# Designing an antibody Fv against a LuxR family regulator

The target is a LuxR family transcriptional regulator from Cohnella, or possibly one domain of it.

Target sequence: MDTRITTPLAVKPASSAELTLEPSIYHFGVRYGMTPRERDVLRLLILYGFKNDDMAGILHIAVKTIKNHLACMMGKTRTRSSRELQALFLRFMIQQSIEKKRVSTESRPALGEWDA

Starting Fv, with VH and VL each numbered sequentially: VH: QVQLTESGPGLVAPSQSLSITCTVSGFSLTDYSVHWVRQPPGKGLEWLVVIFYYDDKYYNSALKSRLSISKDNSKSQVFLKMNSLQTDDTAMYYCARFELQVYWGQGTTLTVSS VL: DIELTQSPATLSVTPGDSVSLSCRASQSVSKLFHWYQQKSHESPRLLIKYMNYLGSGIPSRFSGSGSGTDFTLSINSVETEDFGMYFCQQVKKLPYTFGGGTKLEIK

The predicted pose of the binder on its target:
């Protein structure tokens, strides 16, 4: 049995998940009007799933400031929890993948944050 | 690309002061904090100080009486000073960014010798 | 300060062996824990970040695991380029601290 079946995203290159997700994190943040710091919080949440205390430590800010960032992000995305925010991001990624496969001159309508 | 580059005097006499500059590119000092770490020859890594992107500082308590750190955001430079140098301050000195992604400079050697 | 204790201090192995390096923290650091490789006269090279995420350009024979206070770096089938020093680092709480290192050397 290969002991690497459950390896933590161990593909070549080792930062492949970050390279794959970073454009989508950026575009998602821009679509919902996130500030640069809010996108940093999003990045930590999406790539690593850190708790608020850990994100506060990494960014060297108070836990209350992390909570304020998350509240603003949730307001902008109309989500009520980080789990909902992550689910919305997942659907966004899938929709972007579908859109890239359609080589079309038709622009997609600008949809609200809740279209899924 | 993110890069950090240290520059310093190389050789300094005991009791004098060290001044080293970390020049950064690929990110803004108003967005990320910069840390200093040293490594004596053949020994482990010792964390020295951070200057936060919001200008506060946190020093290694054992060295805080001899360390100071400052930065110039517009020049993308962080400045480390260490007073009252002794021979056991001989080390490689690194600046680094540890938030989100980890980046190390190439380091600059300081030798404290008469 | 959070102390990191690395063991063993030295590992002597033959290329092709699989090895594990240990680092124990004096208190929980959650997943805020990194592993570095350092070759002579080079800056540290990030191997594993946040306990178990592979660093950029790092071969998949490296992996990390842990439980908040006990962390393991595993190298499956050591290659000749893997010999050198290995350091752990916690980034949970300032001052950030490093382990004393494990030397991986050819037998």
């Amino acid at each position: 049995m290969d002991t690497r079946i459950t390896t933590p995203l161990a593909v070549k290159p080792a930062s492949s998940a970050e390279l794959t997700l970073e454009p989508s994190i950026y575009h998602f943040g821009v679509r919902y009007g996130m500030t640069p710091r809010e996108r940093d919080v999003l990045r930590l949440l999406i790539l690593y799933g850190f708790k608020n205390d850990d994100m506060a430590g990494i960014l060297h800010i108070a836990v209350k400031t992390i909570k304020n960032h998350l509240a603003c992000m949730m307001g902008k995305t109309r989500t009520r929890s980080s789990r909902e925010l992550q689910a919305l991001f997942l659907r966004f990624m899938i929709q972007q993948s579908i859109e890239k496969k359609r080589v079309s001159t038709e622009s997609r309508p600008a949809l609200g944050e809740w279209d899924a | 690309q993110v890069q950090l580059t240290e520059s310093g005097p190389g050789l300094v006499a005991p009791s004098q002061s060290l001044s080293i500059t970390c020049t950064v590119s690929g990110f803004s000092l108003t967005d990320y904090s910069v840390h200093w770490v040293r490594q004596p020859p053949g020994k482990g890594l010792e964390w020295l100080v951070v200057i936060f992107y919001y200008d506060d500082k946190y020093y290694n308590s054992a060295l805080k009486s001899r360390l100071s750190i400052s930065k110039d955001n517009s020049k993308s430079q962080v400045f480390l000073k260490m007073n009252s140098l002794q021979t056991d301050d001989t080390a490689m000195y690194y600046c680094a960014r540890f938030e989100l992604q980890v980046y190390w400079g190439q380091g600059t050697t300081l030798t404290v010798s008469s | 300060d959070i102390e990191l204790t690395q063991s063993p201090a030295t590992l002597s192995v033959t290329p092709g062996d699989s090895v594990s390096l240990s680092c124990r923290a004096s208190q929980s650091v959650s997943k805020l824990f990194h592993w570095y490789q350092q070759k002579s006269h080079e800056s540290p090279r990030l191997l594993i970040k946040y306990m178990n995420y592979l660093g950029s350009g790092i071969p998949s024979r490296f992996s990390g695991s842990g439980s908040g206070t006990d962390f393991t770096l595993s190298i499956n089938s050591v290659e000749t380029e893997d010999f050198g020093m290995y350091f752990c680092q916690q980034v949970k709480k300032l001052p950030y601290t490093f382990g004393g290192g494990t030397k991986l050397e050819i037998k």

All structures and outcomes here are computed predictions, unverified by measurement.

## The second CDR loops

When VL N52S and L54R are applied, predicted binding should persist about unchanged. Neither Asn52 nor Ser52 makes steady contact with the target, and Arg54 gives up the packing of Leu54 on target Ala14. That contact seems to be worth little, and the starting Fv remains the working design.

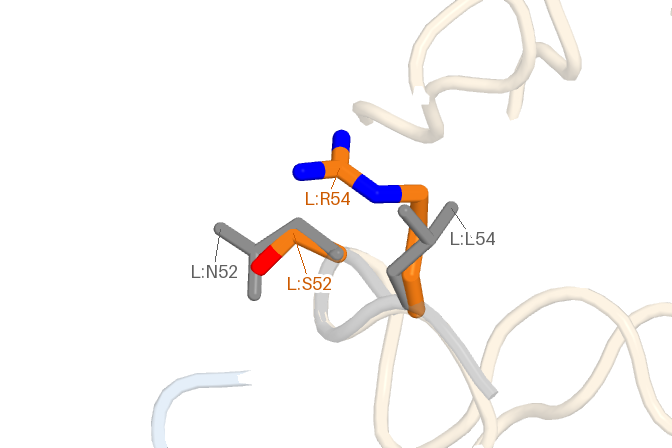
VL N52S and L54R, with old side chains gray and new ones orange; target residues, blue in these close-ups, are too distant to appear here. Dashes in these pictures mark polar contacts in a single prediction; the text goes by what most predictions agree on, which may be fewer bonds.

For VH Y53R, the model expects binding to hold. Arginine packs on target Arg37 as tyrosine did, but brings like charges together. The pose shifts, and VH Tyr54 loses its packing and hydrogen bond with target His60. The contacts don't explain why this costs so little, and the swap is not kept.

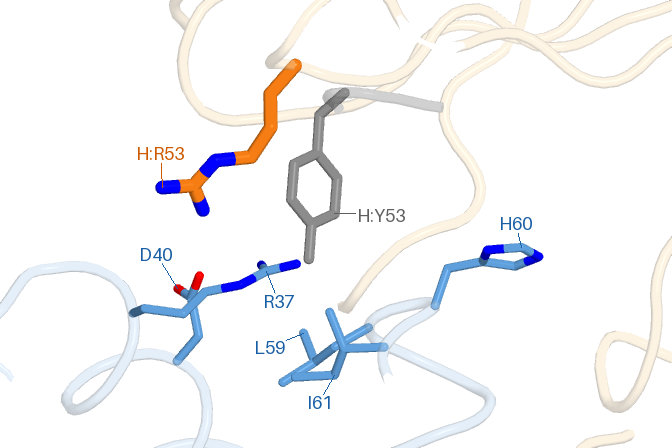
VH Y53R near target Arg37, Leu59 and His60.

## The central helices and the Phe50 loop

The predicted effect of VH L100I with VL K31R on affinity is beneficial. In CDR-H3, Ile100 keeps the leucine's packing on target Asp40 and Leu44 and adds Leu59, so its branching may fit between these helices better. In CDR-L1, Arg31 lies on target Phe50 as lysine did, and also hydrogen-bonds to the backbone of Tyr48 and Gly49. A guanidinium group suits the carbonyls exposed where a helix ends.

VH Tyr54 stops packing on target His60, evidently an affordable loss. The credit can't be divided between the swaps, and both go into the working design.

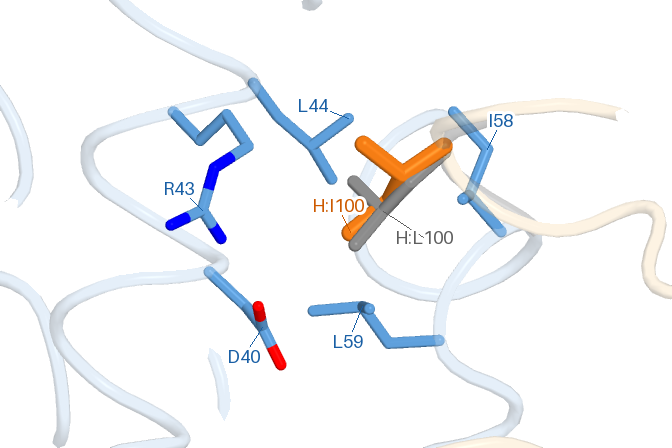
VH L100I among target Asp40, Leu44 and Leu59.

## Around target Tyr48 and His60

The expected consequence of VL Y53G with L94V is weakened binding. Glycine removes the ring that packed on target Tyr48, and Val94 only grazes His60, where leucine packed. The pose moves and VL Lys49 also stops packing on Tyr48. New packing by VH Tyr53 on target Ile61 and VH Tyr54 on His60 apparently can't compensate, so the pair is dropped.

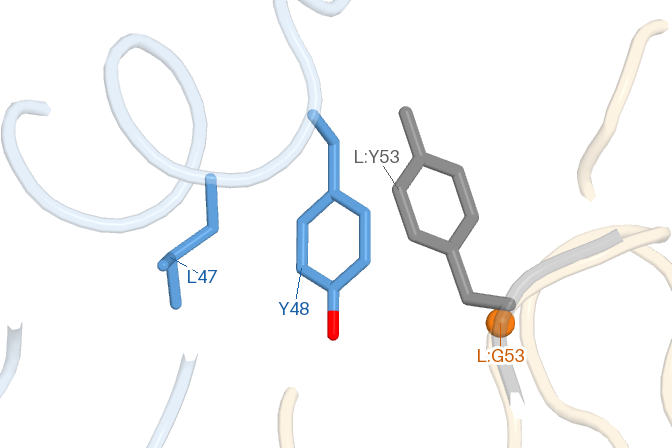
VL Y53G beside target Leu47 and Tyr48.

VH Y53F comes out neutral for predicted binding. In the working design the tyrosine hydrogen-bonds to target Arg37 and packs on it. Phenylalanine keeps the packing and adds Ile61, while VH Glu99 gains a hydrogen bond to target His60. The hydroxyl looks dispensable, but with no gain the tyrosine stays.

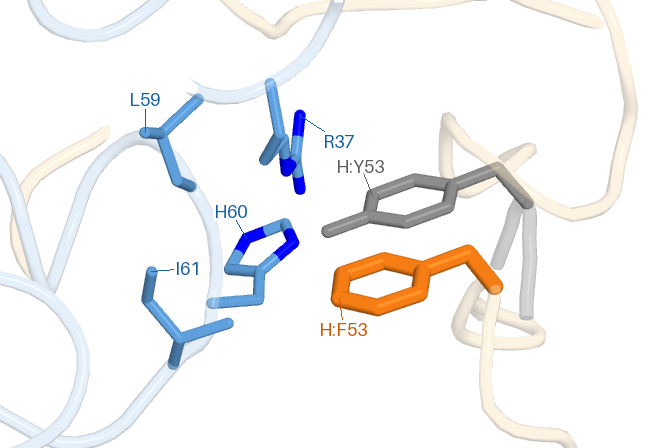
VH Y53F near target Arg37 and Ile61.

When VL K49Y and S56N are applied, the modelled hold on the target should weaken. Lys49, a framework residue, forms a salt bridge with target Glu18 and both hydrogen-bonds to and packs on Tyr48. Tyrosine keeps the packing but offers Glu18 only a neutral hydrogen bond. Asn56 loses a faint touch on target Ser15. I suspect the lost charge pair matters more, though it isn't tested alone. Neither swap is kept.

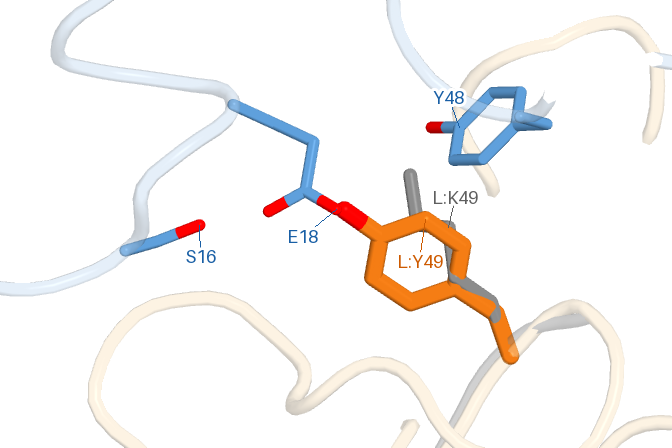
VL K49Y near target Glu18 and Tyr48.

## CDR-L2 and CDR-L1

For VL L54R, now on its own, the model expects binding to hold. Leucine only brushes target Ala14 and Ser15, and arginine only brushes Ser16. VH Tyr54 regains its packing on target His60 without evident benefit. Position 54 of VL seems too peripheral to matter much, and the working design stands.

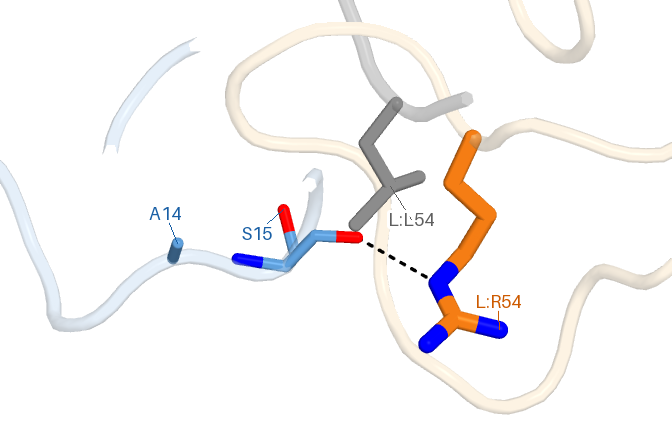
VL L54R near target Ala14 and Ser15.

The predicted effect of VL R31W on affinity is strongly detrimental. Tryptophan still packs on target Phe50, but the hydrogen bonds to the Tyr48 and Gly49 backbone disappear. The pose shifts, and VL Lys49 loses its packing on Tyr48. Covering Phe50 is apparently not enough, and this spot seems to need a long, flexible hydrogen-bond donor. Arg31 stays.

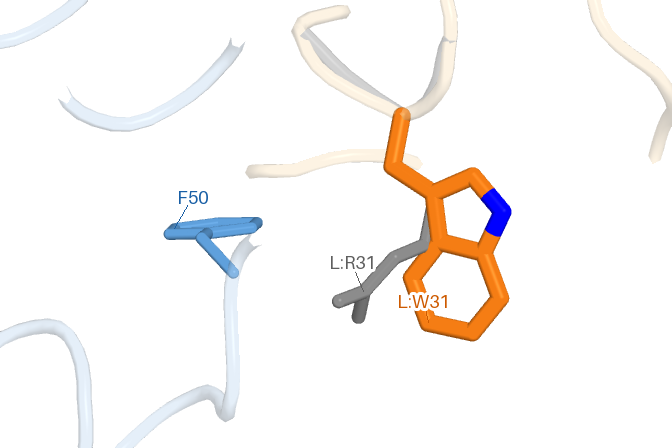
VL R31W against target Phe50.

The expected consequence of VH E99P with VL R31L is greatly weakened binding. Pro99 abandons the glutamate's packing on target His60 and just skims Ile58. Leu31 can't make the arginine's hydrogen bonds and hardly reaches target Phe50.

In the shifted pose, VH Tyr54 and VL Tyr96 lose their hydrogen bonds to target His60, and VL Lys49 loses its packing on Tyr48. New contacts form with target Pro36 and Gly57, but the pair is discarded. Losing Arg31 again probably hurts, and proline may also distort CDR-H3.

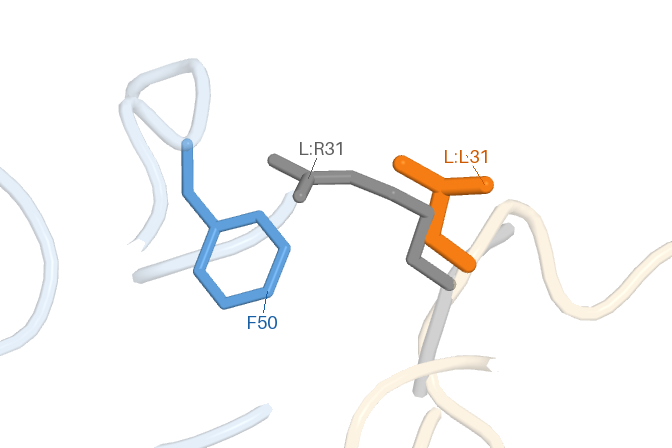
VL R31L beside target Phe50.

VL L32F is predicted to be unfavorable for binding. Leucine sits against target Phe50 and Ile58, whereas phenylalanine keeps Ile58 but trades Phe50 for Asp54. VL Ser30 loses its hydrogen bond to Asp54, VL Lys92 its salt bridge to the same residue, and VL Arg31 its bond to the target Tyr48 backbone. The larger ring probably crowds this polar network, so leucine stays.

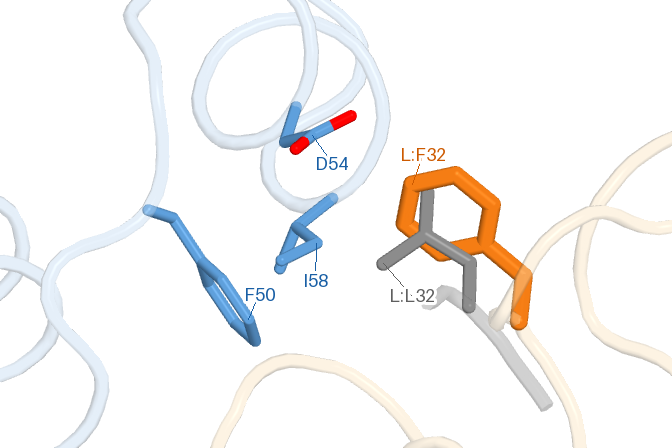
VL L32F among target Phe50, Asp54 and Ile58.

## CDR-H3 and the CDR-L2 aromatics

When VH E99L and VL S56Q are applied, predicted binding should weaken. Leu99 packs on target Leu59 in place of His60, and Gln56 packs on target Ser15, which serine only grazed. A polar acid may suit the histidine's surroundings better, but the contacts don't settle which swap is responsible. Both are dropped.

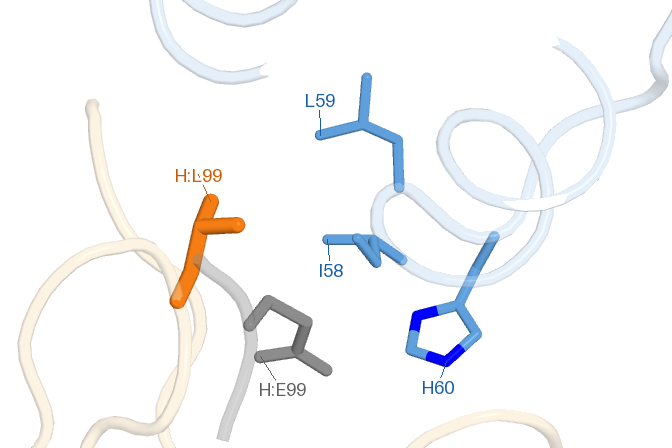
VH E99L near target Leu59 and His60.

For VL Y53E, the model expects binding to fall. Glutamate still packs on target Tyr48, but puts a negative charge near Glu18, and VL Lys49 loses its packing on Tyr48. Repulsion may contribute. The glycine design also lost that lysine contact, which suggests that the ring helps organize the patch. Tyr53 stays.

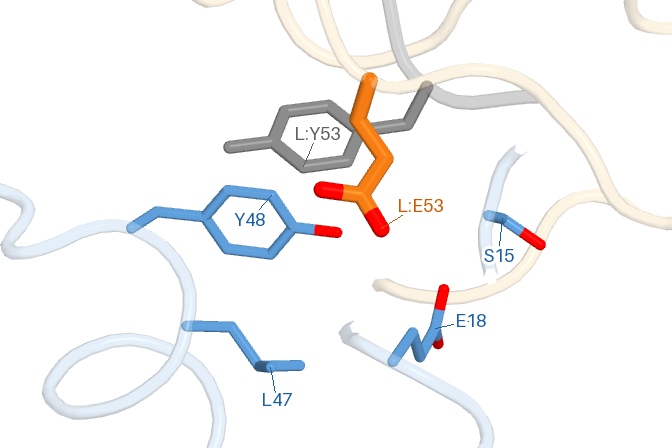
VL Y53E near target Glu18 and Tyr48.

The predicted effect of VL Y50V with G55L on affinity is detrimental. Tyr50 spans target Tyr48, Phe50 and Ile58, and the shorter valine no longer reaches Ile58. Leu55 packs on target Pro13 and Ala14, where glycine merely brushed Ser15, while VH Ile100 loses target Asp40. Extra contact at the rim probably can't replace central packing, and neither swap is kept.

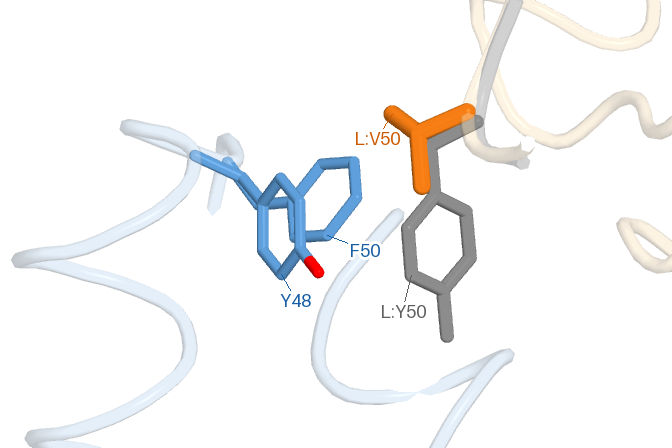
VL Y50V beside target Tyr48 and Phe50.

## CDR-H1 and the target's Pro36 helix

The expected consequence of VH D31R is strengthened binding. Asp31 hardly contacts target Arg37 in the working design. Arg31 packs on Pro36 and hydrogen-bonds to Arg37 through its own backbone. VH Tyr54 regains packing on target His60, while VL Leu94 loses it.

Charge alone would argue against this swap, so the gain more likely comes from the long side chain lying against the proline and seating the loop. It joins the working design.

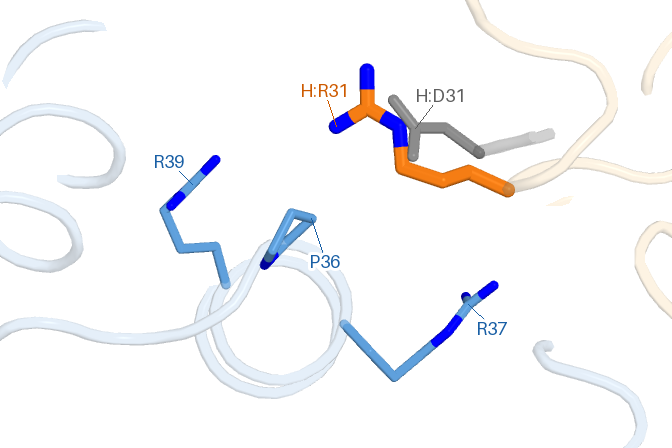
VH D31R near target Pro36, Arg37 and Arg39.

## The hydrophobic center

VL Y50M is predicted to be strongly unfavorable for binding. Methionine keeps target Phe50 but loses Tyr48 and Ile58. Hydrogen bonds to the target backbone also go, from VL Arg31 to Gly49 and from VH Tyr53 to Leu59, although VL Leu94 returns to His60. Together with the valine design, this suggests that the site needs a broad ring and that hydrophobicity alone won't do. Tyr50 stays.

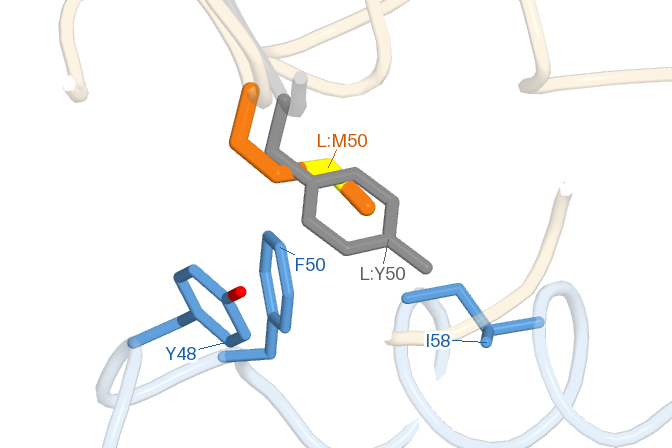
VL Y50M among target Tyr48, Phe50 and Ile58.

When VH I100V and Q101D are applied, the modelled interaction should weaken. Ile100 now packs on target Asp40, Arg43, Leu44 and Leu59, and valine, a carbon shorter, retains only Leu44. Asp101 exchanges the glutamine's glancing contacts with target Glu18, Glu22, Leu47 and Tyr48 for a salt bridge to Arg43. That charge pair seems not to repay the lost packing, and both swaps are dropped.

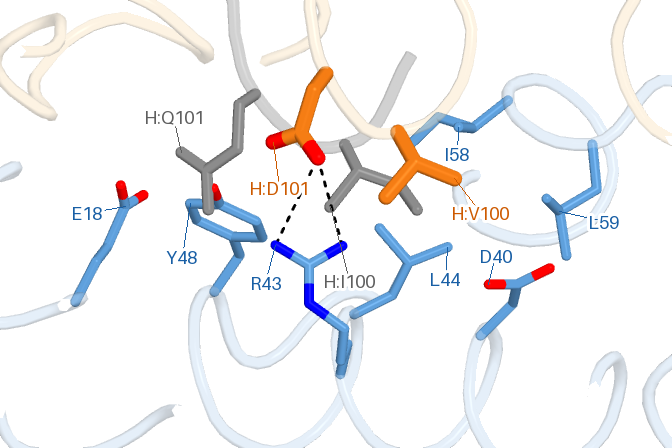
VH I100V and Q101D near target Asp40, Arg43, Leu44 and Leu59.

## What this target wants

The best design carries VH D31R, VH L100I and VL K31R. It is predicted to bind far better than the starting Fv, with moderate confidence in the modelled interface.

Its sequence is: VH: QVQLTESGPGLVAPSQSLSITCTVSGFSLTRYSVHWVRQPPGKGLEWLVVIFYYDDKYYNSALKSRLSISKDNSKSQVFLKMNSLQTDDTAMYYCARFEIQVYWGQGTTLTVSS VL: DIELTQSPATLSVTPGDSVSLSCRASQSVSRLFHWYQQKSHESPRLLIKYMNYLGSGIPSRFSGSGSGTDFTLSINSVETEDFGMYFCQQVKKLPYTFGGGTKLEIK

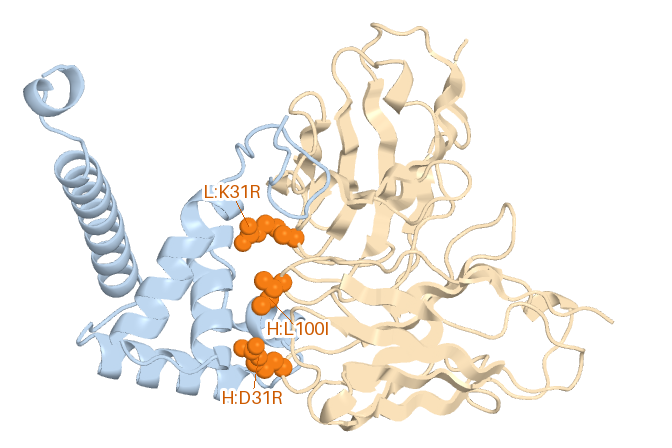
The whole complex, with the target pale blue, the Fv pale orange and the changed side chains as orange spheres.

The predictions favor close packing around target Tyr48, Phe50 and Ile58, with tyrosines at VL 50 and 53 and leucine at VL 32. Isoleucine at VH 100 covers the neighboring Leu44 and Leu59 surface. Around that center they favor arginine at VL 31 for the Tyr48 and Gly49 backbone, and arginine at VH 31 against Pro36. They also favor keeping VL Lys49 paired with target Glu18, VL Ser30 and Lys92 on Asp54, and VH Glu99 against His60.

VH 53 and VL 52 and 54 tolerate the swaps tried. The models argue against hydrophobic replacements for VL Arg31, extra bulk at VL 32, an acid near target Glu18, and trimming central side chains in exchange for contacts at the edge.